# Side-chain swaps in a nanobody against ribosomal protein bL21

The target was large ribosomal subunit protein bL21 from Mycoplasma mycoides subsp. mycoides SC.

Target sequence: MFAIIRTGGKQIKVEQGQEIFIEKIKGEVNDKIAFDEILMIDGKIGTPTIKGAKVLGTIIKQGKAKKIRVIRYHPKKNVNKIYGHRQPYTKVKIDEISAK

Starting nanobody, numbered sequentially along the chain: EVQLLESGGGEVQPGGSLRLSCAASGFTLGDYWMSWYRQAPGKQREWVSTIFIAGGADYAESVKGRFTISRDNAKNTLYLQMSSLRAEDTAVYYCAKLDPWDEDRGSGPNYYWGQGTLVTVKP

Here is the predicted structure of the unmutated complex.
């Protein structure tokens, strides 16, 4: 069984037991979270969502993505500026997909 | 409208057992993910166990093998059977109903809480 959920403006395919990365949310590690914007479940397609469907997850990590380099170039000064940036994320394990 | 009423807390010796109950009203308990949380004095509220809609369960590592979550859908009641209790299990235990997270509010997990029942494991 799989579902397509919408969270943080993104559509993510999920299966039970899968670990996913989402836009950071508040919560402690081991907290449960439920999603109800379910666009598709087991081949059923929502209009726009499937009523009564929901997905349970567990927060397993709160973190920031690996550092990326952000380069700003000023052509007239011929200078490169390099900055570090790390995107916040929440890692979630999918526990149960319910079509109810 | 939603009410969660915990009971069954009390004082117990190390190694003892207790059964907590959570009577739910205003919703059908079996349609939602129901959890137990606990909070010891001066500490953050910590997740203990969740029962799945299909009837399986998940447990915090600190309680696996000692605690069992269950429900009786005919009585609309959630249970936590606790055994082999230890001093570190001393806490107020809360029944919680998990509602879907609302992205527009930017908040984390959306729980409805009971008032709690105190469990004291004597030193």
């Amino acid at each position: 069984m799989f579902a397509i959920i919408r969270t943080g403006g993104k559509q993510i395919k999920v299966e039970q037991g899968q670990e996913i990365f989402i836009e950071k949310i508040k919560g402690e590690v081991n907290d449960k979270i439920a999603f109800d914007e379910i666009l598709m479940i087991d081949g059923k397609i929502g209009t726009p969502t499937i009523k009564g469907a929901k997905v349970l997850g567990t927060i397993i990590k709160q973190g920031k993505a690996k550092k990326i380099r952000v380069i700003r170039y000023h052509p007239k000064k011929n200078v490169n500026k390099i900055y570090g940036h790390r995107q916040p994320y929440t890692k979630v394990k999918i526990d149960e997909i319910s079509a109810k | 409208e939603v009410q969660l009423l915990e009971s069954g807390g009390g004082e117990v010796q190390p190694g003892g057992s207790l059964r907590l109950s959570c009577a739910a009203s205003g919703f059908t308990l079996g349609d939602y993910w129901m959890s137990w949380y606990r909070q010891a004095p001066g500490k953050q509220r910590e997740w203990v166990s969740t029962i799945f809609i299909a009837g399986g369960a998940d447990y915090a590592e600190s309680v696996k093998g000692r605690f069992t979550i269950s429900r009786d859908n005919a009585k609309n009641t959630l249970y936590l059977q606790m055994s082999s209790l230890r001093a570190e299990d001393t806490a107020v235990y809360y029944c919680a109903k998990l509602d879907p997270w609302d992205e527009d509010r930017g908040s984390g997990p959306n729980y409805y809480w009971g008032q709690g029942t105190l469990v004291t494991v004597k030193p």

Every structure and every change in binding described here was computed, and none was measured.

## The interface around target K32, A34 and E96

Step 1, L98M in the binder's CDR3, sharply decreased predicted affinity relative to the starting design, which served as the baseline. The leucine had rested against target strand residues K32, I33 and A34, whereas the methionine variant could not be placed reliably on the target. Both side chains are hydrophobic, so leucine's shorter, branched shape may have been what mattered.

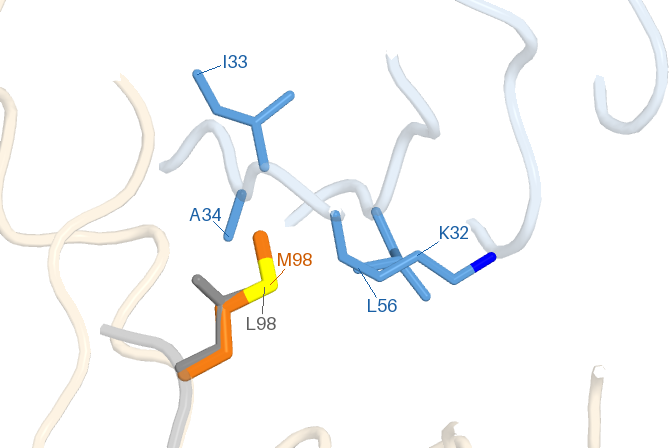
L98M laid onto the baseline pose, with the old side chain in gray, the new one in orange, and target K32, I33, A34 and L56 in blue. The close-ups each come from a single predicted structure, whose polar contacts are dashed; the discussion ignores those that don't recur across predictions.

Step 2 made the swap W33G in CDR1, and predicted affinity fell steeply. The tryptophan had covered target A34, K54, V55, L56 and E96 and hydrogen-bonded to E96. Glycine has no side chain to do either job, which probably explains why no dependable binding mode emerged.

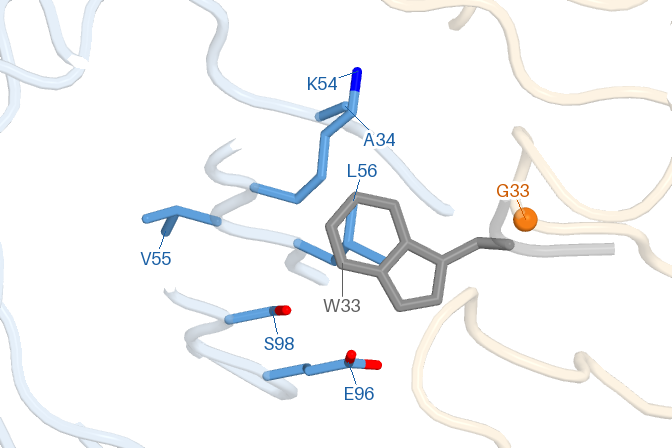
W33G beside target A34, K54, V55, L56 and E96.

Step 3 combined A54V in CDR2 with P100S in CDR3, and predicted affinity decreased. The binder's A54 backbone had hydrogen-bonded to target E96, while its P100 lay against target D36. The variant's placement was uncertain, and either valine's bulk or the loss of proline's rigidity could have been responsible.

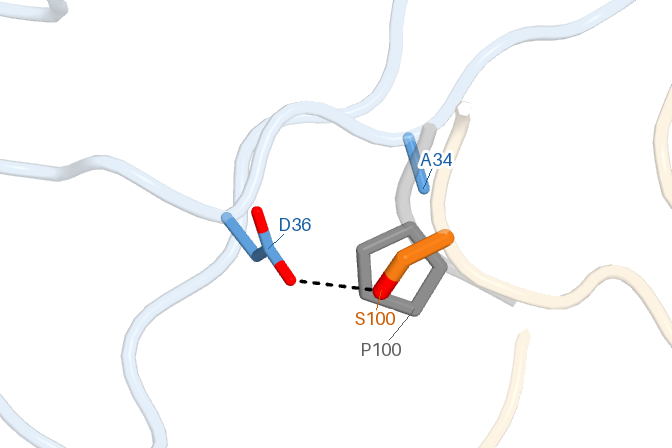
P100S near target A34 and D36.

In step 4, Y111S in CDR3 brought a large decrease in predicted affinity. The tyrosine had formed a hydrogen bond with the backbone of target K32, and the variant gave no convincing complex. Serine retains a hydroxyl, but probably could not fill the space left by the ring.

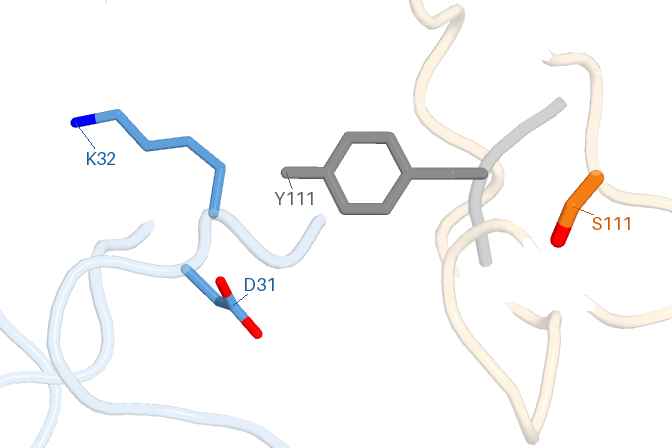
Y111S overlaid on the baseline pose, with target D31 and K32.

Step 5 tried A54S, and predicted affinity increased. The serine kept alanine's backbone hydrogen bond to target E96 and added a second bond to the same residue. A small hydroxyl donor suits a glutamate, so this extra link was the likely source of the gain. A54S entered the baseline.

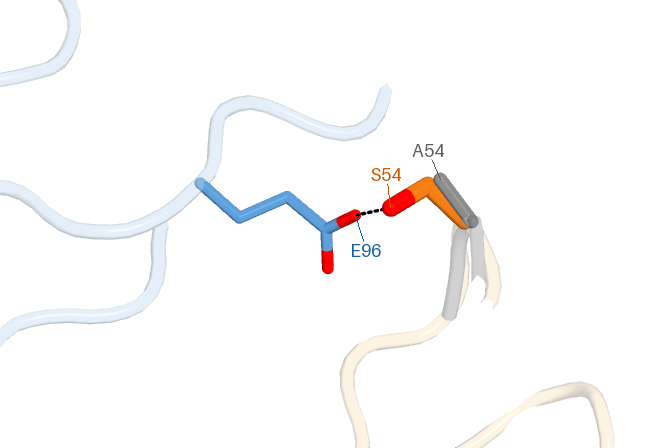
A54S next to target E96.

Step 6 paired I53V in CDR2 with P100L, which decreased predicted affinity greatly. The binder's I53 backbone had bonded to target E96, and its P100 had touched target A34 and D36. With two swaps and no trustworthy model of the new complex, the loss could not be assigned to either.

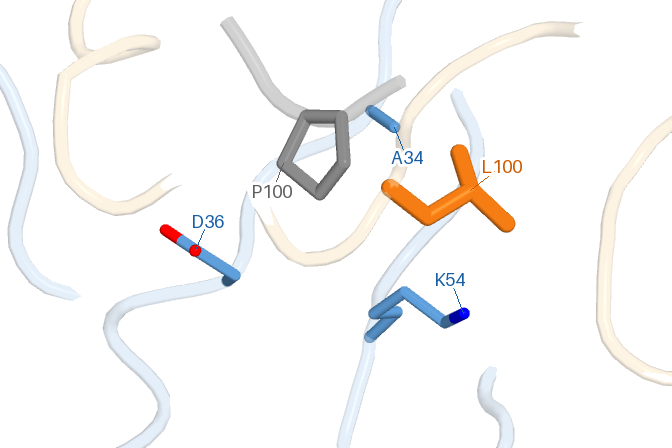
P100L superimposed on the baseline pose, near target A34, D36 and K54.

## CDR3 and the surface around target I25 and K32

With W101H in step 7, predicted affinity rose. The tryptophan had contacted target I25, I33 and F35 and made a backbone-to-backbone hydrogen bond with A34. Histidine kept all but the I25 contact and added a hydrogen bond to target T7. Meanwhile, binder S107 settled against target I25, and binder P109 against target G27 and I59. The smaller ring may have let the loop fit more closely, and W101H joined A54S in the baseline.

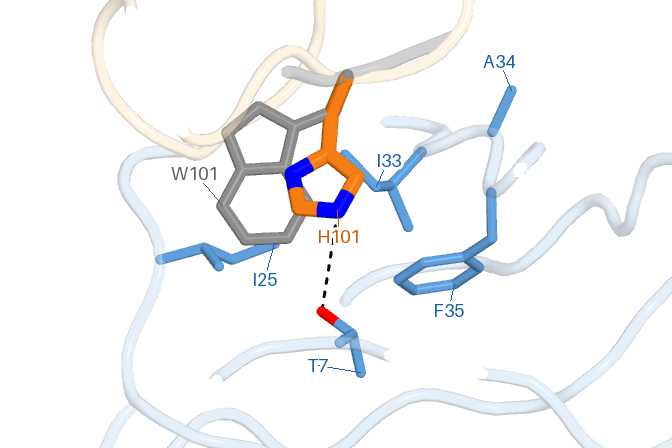
W101H among target T7, I25, I33, A34 and F35.

Step 8 introduced D58N in CDR2 together with L98F, and predicted affinity dropped a long way. Binder D58 had formed a salt bridge with target K32, although it also sat near the negatively charged target D95. Asparagine removed that charge, and phenylalanine may have crowded leucine's place against target K32, I33 and A34. No reliable pose emerged, and the two effects could not be separated.

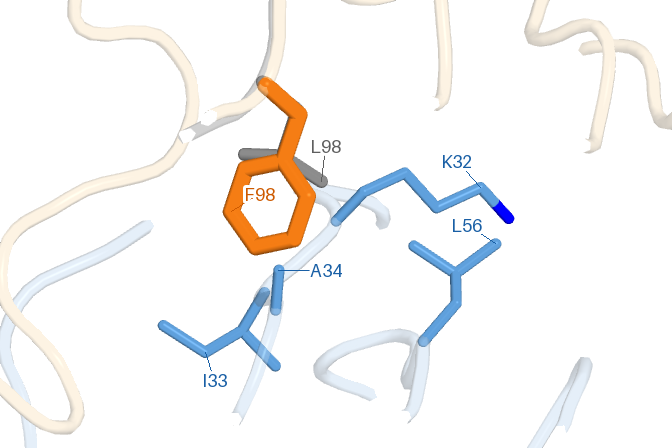
L98F laid over the baseline pose, with target K32, I33, A34 and L56.

Step 9, G108R in CDR3, decreased predicted affinity. Glycine had only grazed target I25, K26 and I33, while arginine leaned on K26 and formed a salt bridge with target D31. Elsewhere, binder D31 gained a salt bridge to target K100, and binder H101 traded target F35 for I25. However, binder S107 lost its contact with target I25 and its backbone hydrogen bond with K26. Disturbing the loop apparently cost more than two salt bridges returned.

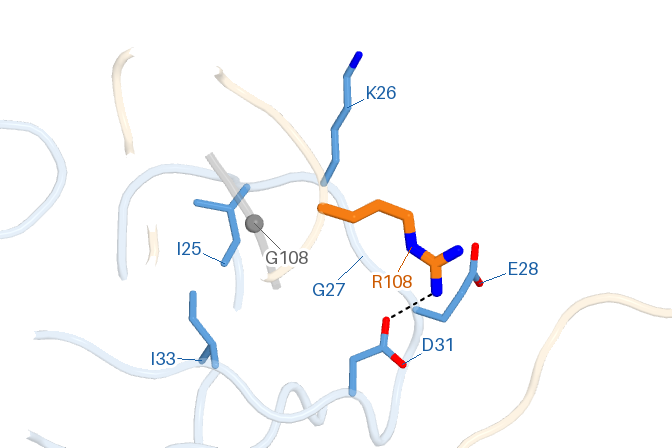
G108R with target I25, K26, D31 and I33.

Y111F, in step 10, left predicted affinity essentially unchanged, and the baseline kept its tyrosine. By now Y111 only brushed target K32, as did phenylalanine, so the hydroxyl seemed dispensable in this background. Together with Y111S, this suggested that the ring mattered, perhaps as a support for CDR3.

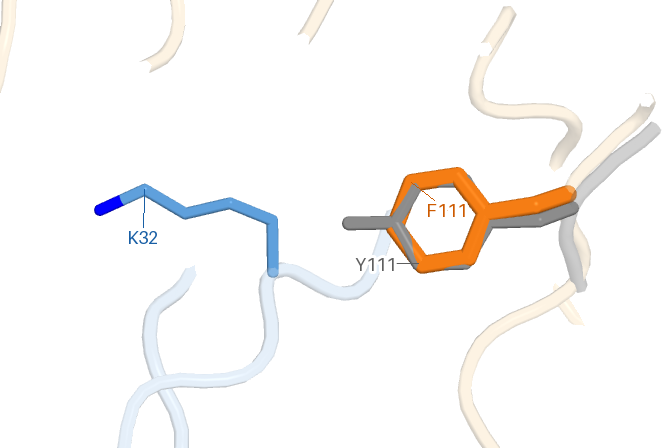
Y111F beside target K32.

Step 11 tested P100G alone, and predicted affinity went down. Proline had pressed against target D36, but glycine made only faint contact with A34 and D36, and binder E103 lost its hydrogen bond to target T7. Exchanging a rigid ring for the most flexible residue may have loosened this stretch of CDR3.

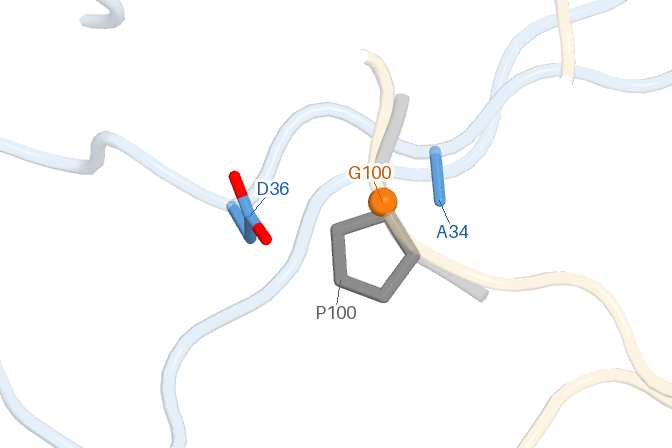
P100G facing target A34 and D36.

In step 12, the CDR2 swap T50A lowered predicted affinity. Both threonine and alanine lay against target K32, so the contacts did not explain the difference.

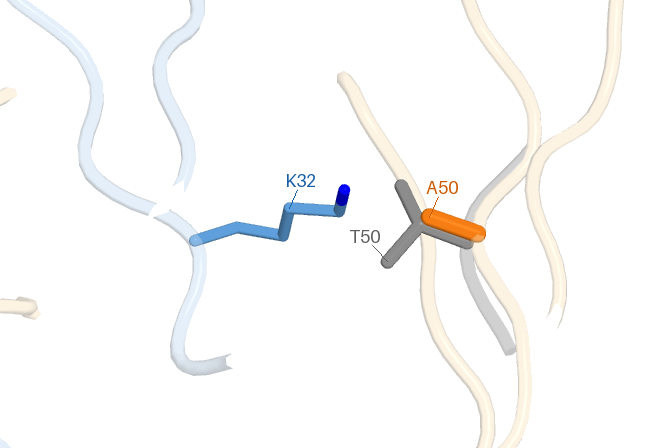
T50A alongside target K32.

## The strands carrying target K54, S98 and K32

Step 13 combined W33Y with D102S in CDR3, and predicted affinity increased. Tyrosine preserved tryptophan's contacts with target A34, K54, V55, L56 and E96, including the E96 hydrogen bond. Binder position 102 had no persistent target contact before or after. Binder D31 gained a salt bridge to target K100, and binder Y32 and I53 both came against target K54. In exchange, binder Y37 lost its hydrogen bond to target D31, and binder E103 let go of target T7. A closer fit around K54 may have outweighed those losses, though neither swap could be credited alone. Both were carried into the baseline.

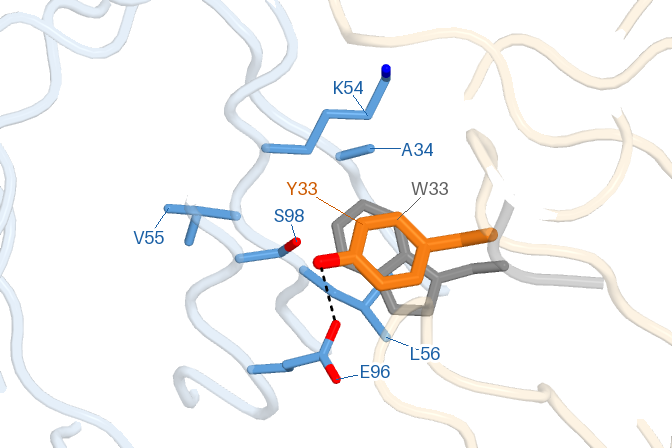
W33Y against target A34, K54, V55, L56 and E96.

Step 14, P100R, produced a decrease in predicted affinity. In this baseline, proline nestled against target A34, F35, D36 and K54. Arginine merely skimmed A34 and D36, forming no salt bridge with the aspartate. Binder D31 also lost its backbone bond to target K54, while binder Y33 and H101 lost contact with target A34 and I33, respectively. As with glycine, the result suggested that proline's compact ring helped hold the surrounding interface in place.

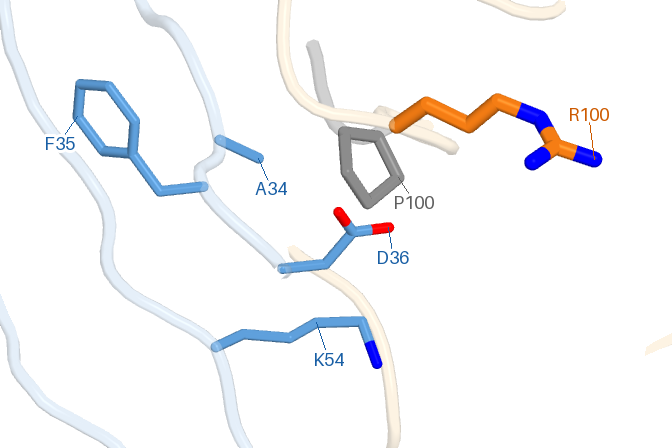
P100R with target A34, F35, D36 and K54.

After I53T in step 15, predicted affinity decreased sharply. Isoleucine had touched target K54 and S98 while its backbone bonded to E96, but threonine offered only a hydrogen bond to S98. The binder also lost the contacts of Y32 with target K54 and F52 with target D95, along with the S54 backbone bond to target E96. The larger, nonpolar side chain probably kept CDR2 aligned for those backbone bonds.

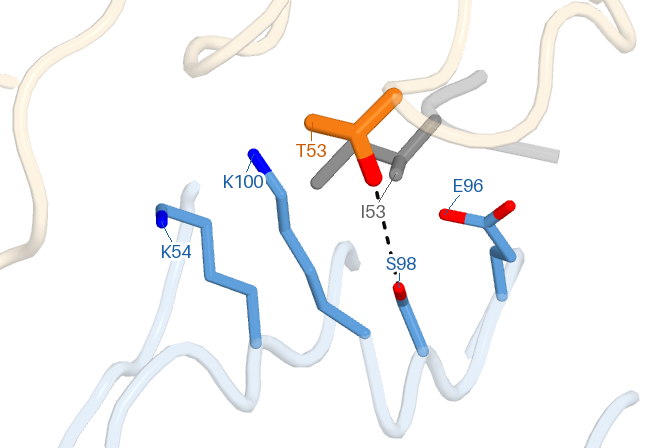
I53T near target K54, E96, S98 and K100.

Step 16 made the swap T50W, and predicted affinity fell heavily. Threonine had fitted against target K32, whereas the tryptophan variant could not be positioned with any certainty. Its ring was probably too large, and since alanine also did worse, an intermediate size seemed to suit this site.

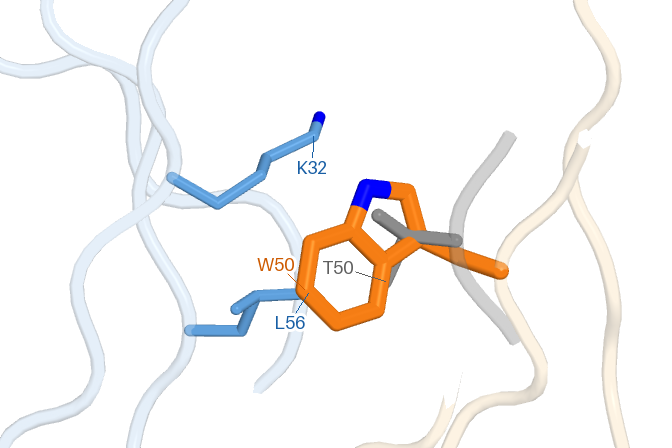
T50W beside target K32 and L56.

## What bL21 wants from a binder

The best design was the baseline from step 13, carrying W33Y, A54S, W101H and D102S. Its predicted affinity was far higher than that of the start, and its interface was modelled with moderate confidence.

Final sequence: EVQLLESGGGEVQPGGSLRLSCAASGFTLGDYYMSWYRQAPGKQREWVSTIFISGGADYAESVKGRFTISRDNAKNTLYLQMSSLRAEDTAVYYCAKLDPHSEDRGSGPNYYWGQGTLVTVKP

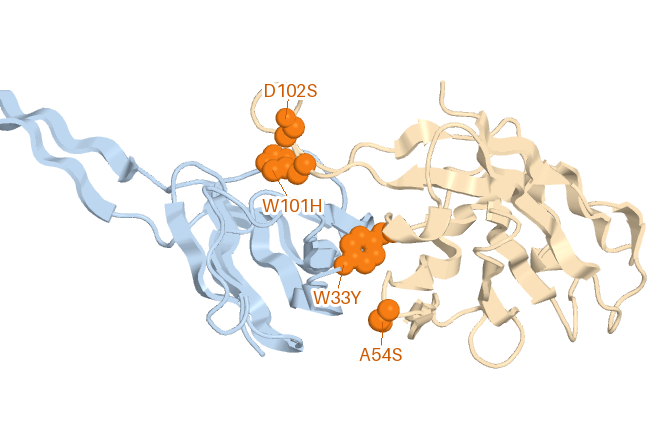
The whole final complex, with the target in pale blue, the binder in pale orange, and the side chains of W33Y, A54S, W101H and D102S as orange spheres.

Around target K54 and E96, the predictions favored close packing combined with hydrogen bonds. That meant an aromatic donor at binder position 33, a nonpolar isoleucine at 53 and a small hydroxyl at 54, all three bonding to E96 through side chain or backbone.

Along target K32 to D36, they favored carefully matched sizes on the binder: threonine at 50, branched leucine at 98, rigid proline at 100 and histidine over tryptophan at 101. Either tyrosine or phenylalanine served at 111. Binder D58 supplied a salt bridge to target K32, although its contribution was never isolated.

The predictions argued against removing the rings at binder positions 33, 100 and 111, making 53 polar, reshaping 98, greatly enlarging or shrinking 50, and replacing the glycine at 108 with arginine. New polar contacts tended to accompany higher predicted affinity when the existing backbone hydrogen bonds survived, and lower predicted affinity when those bonds were lost.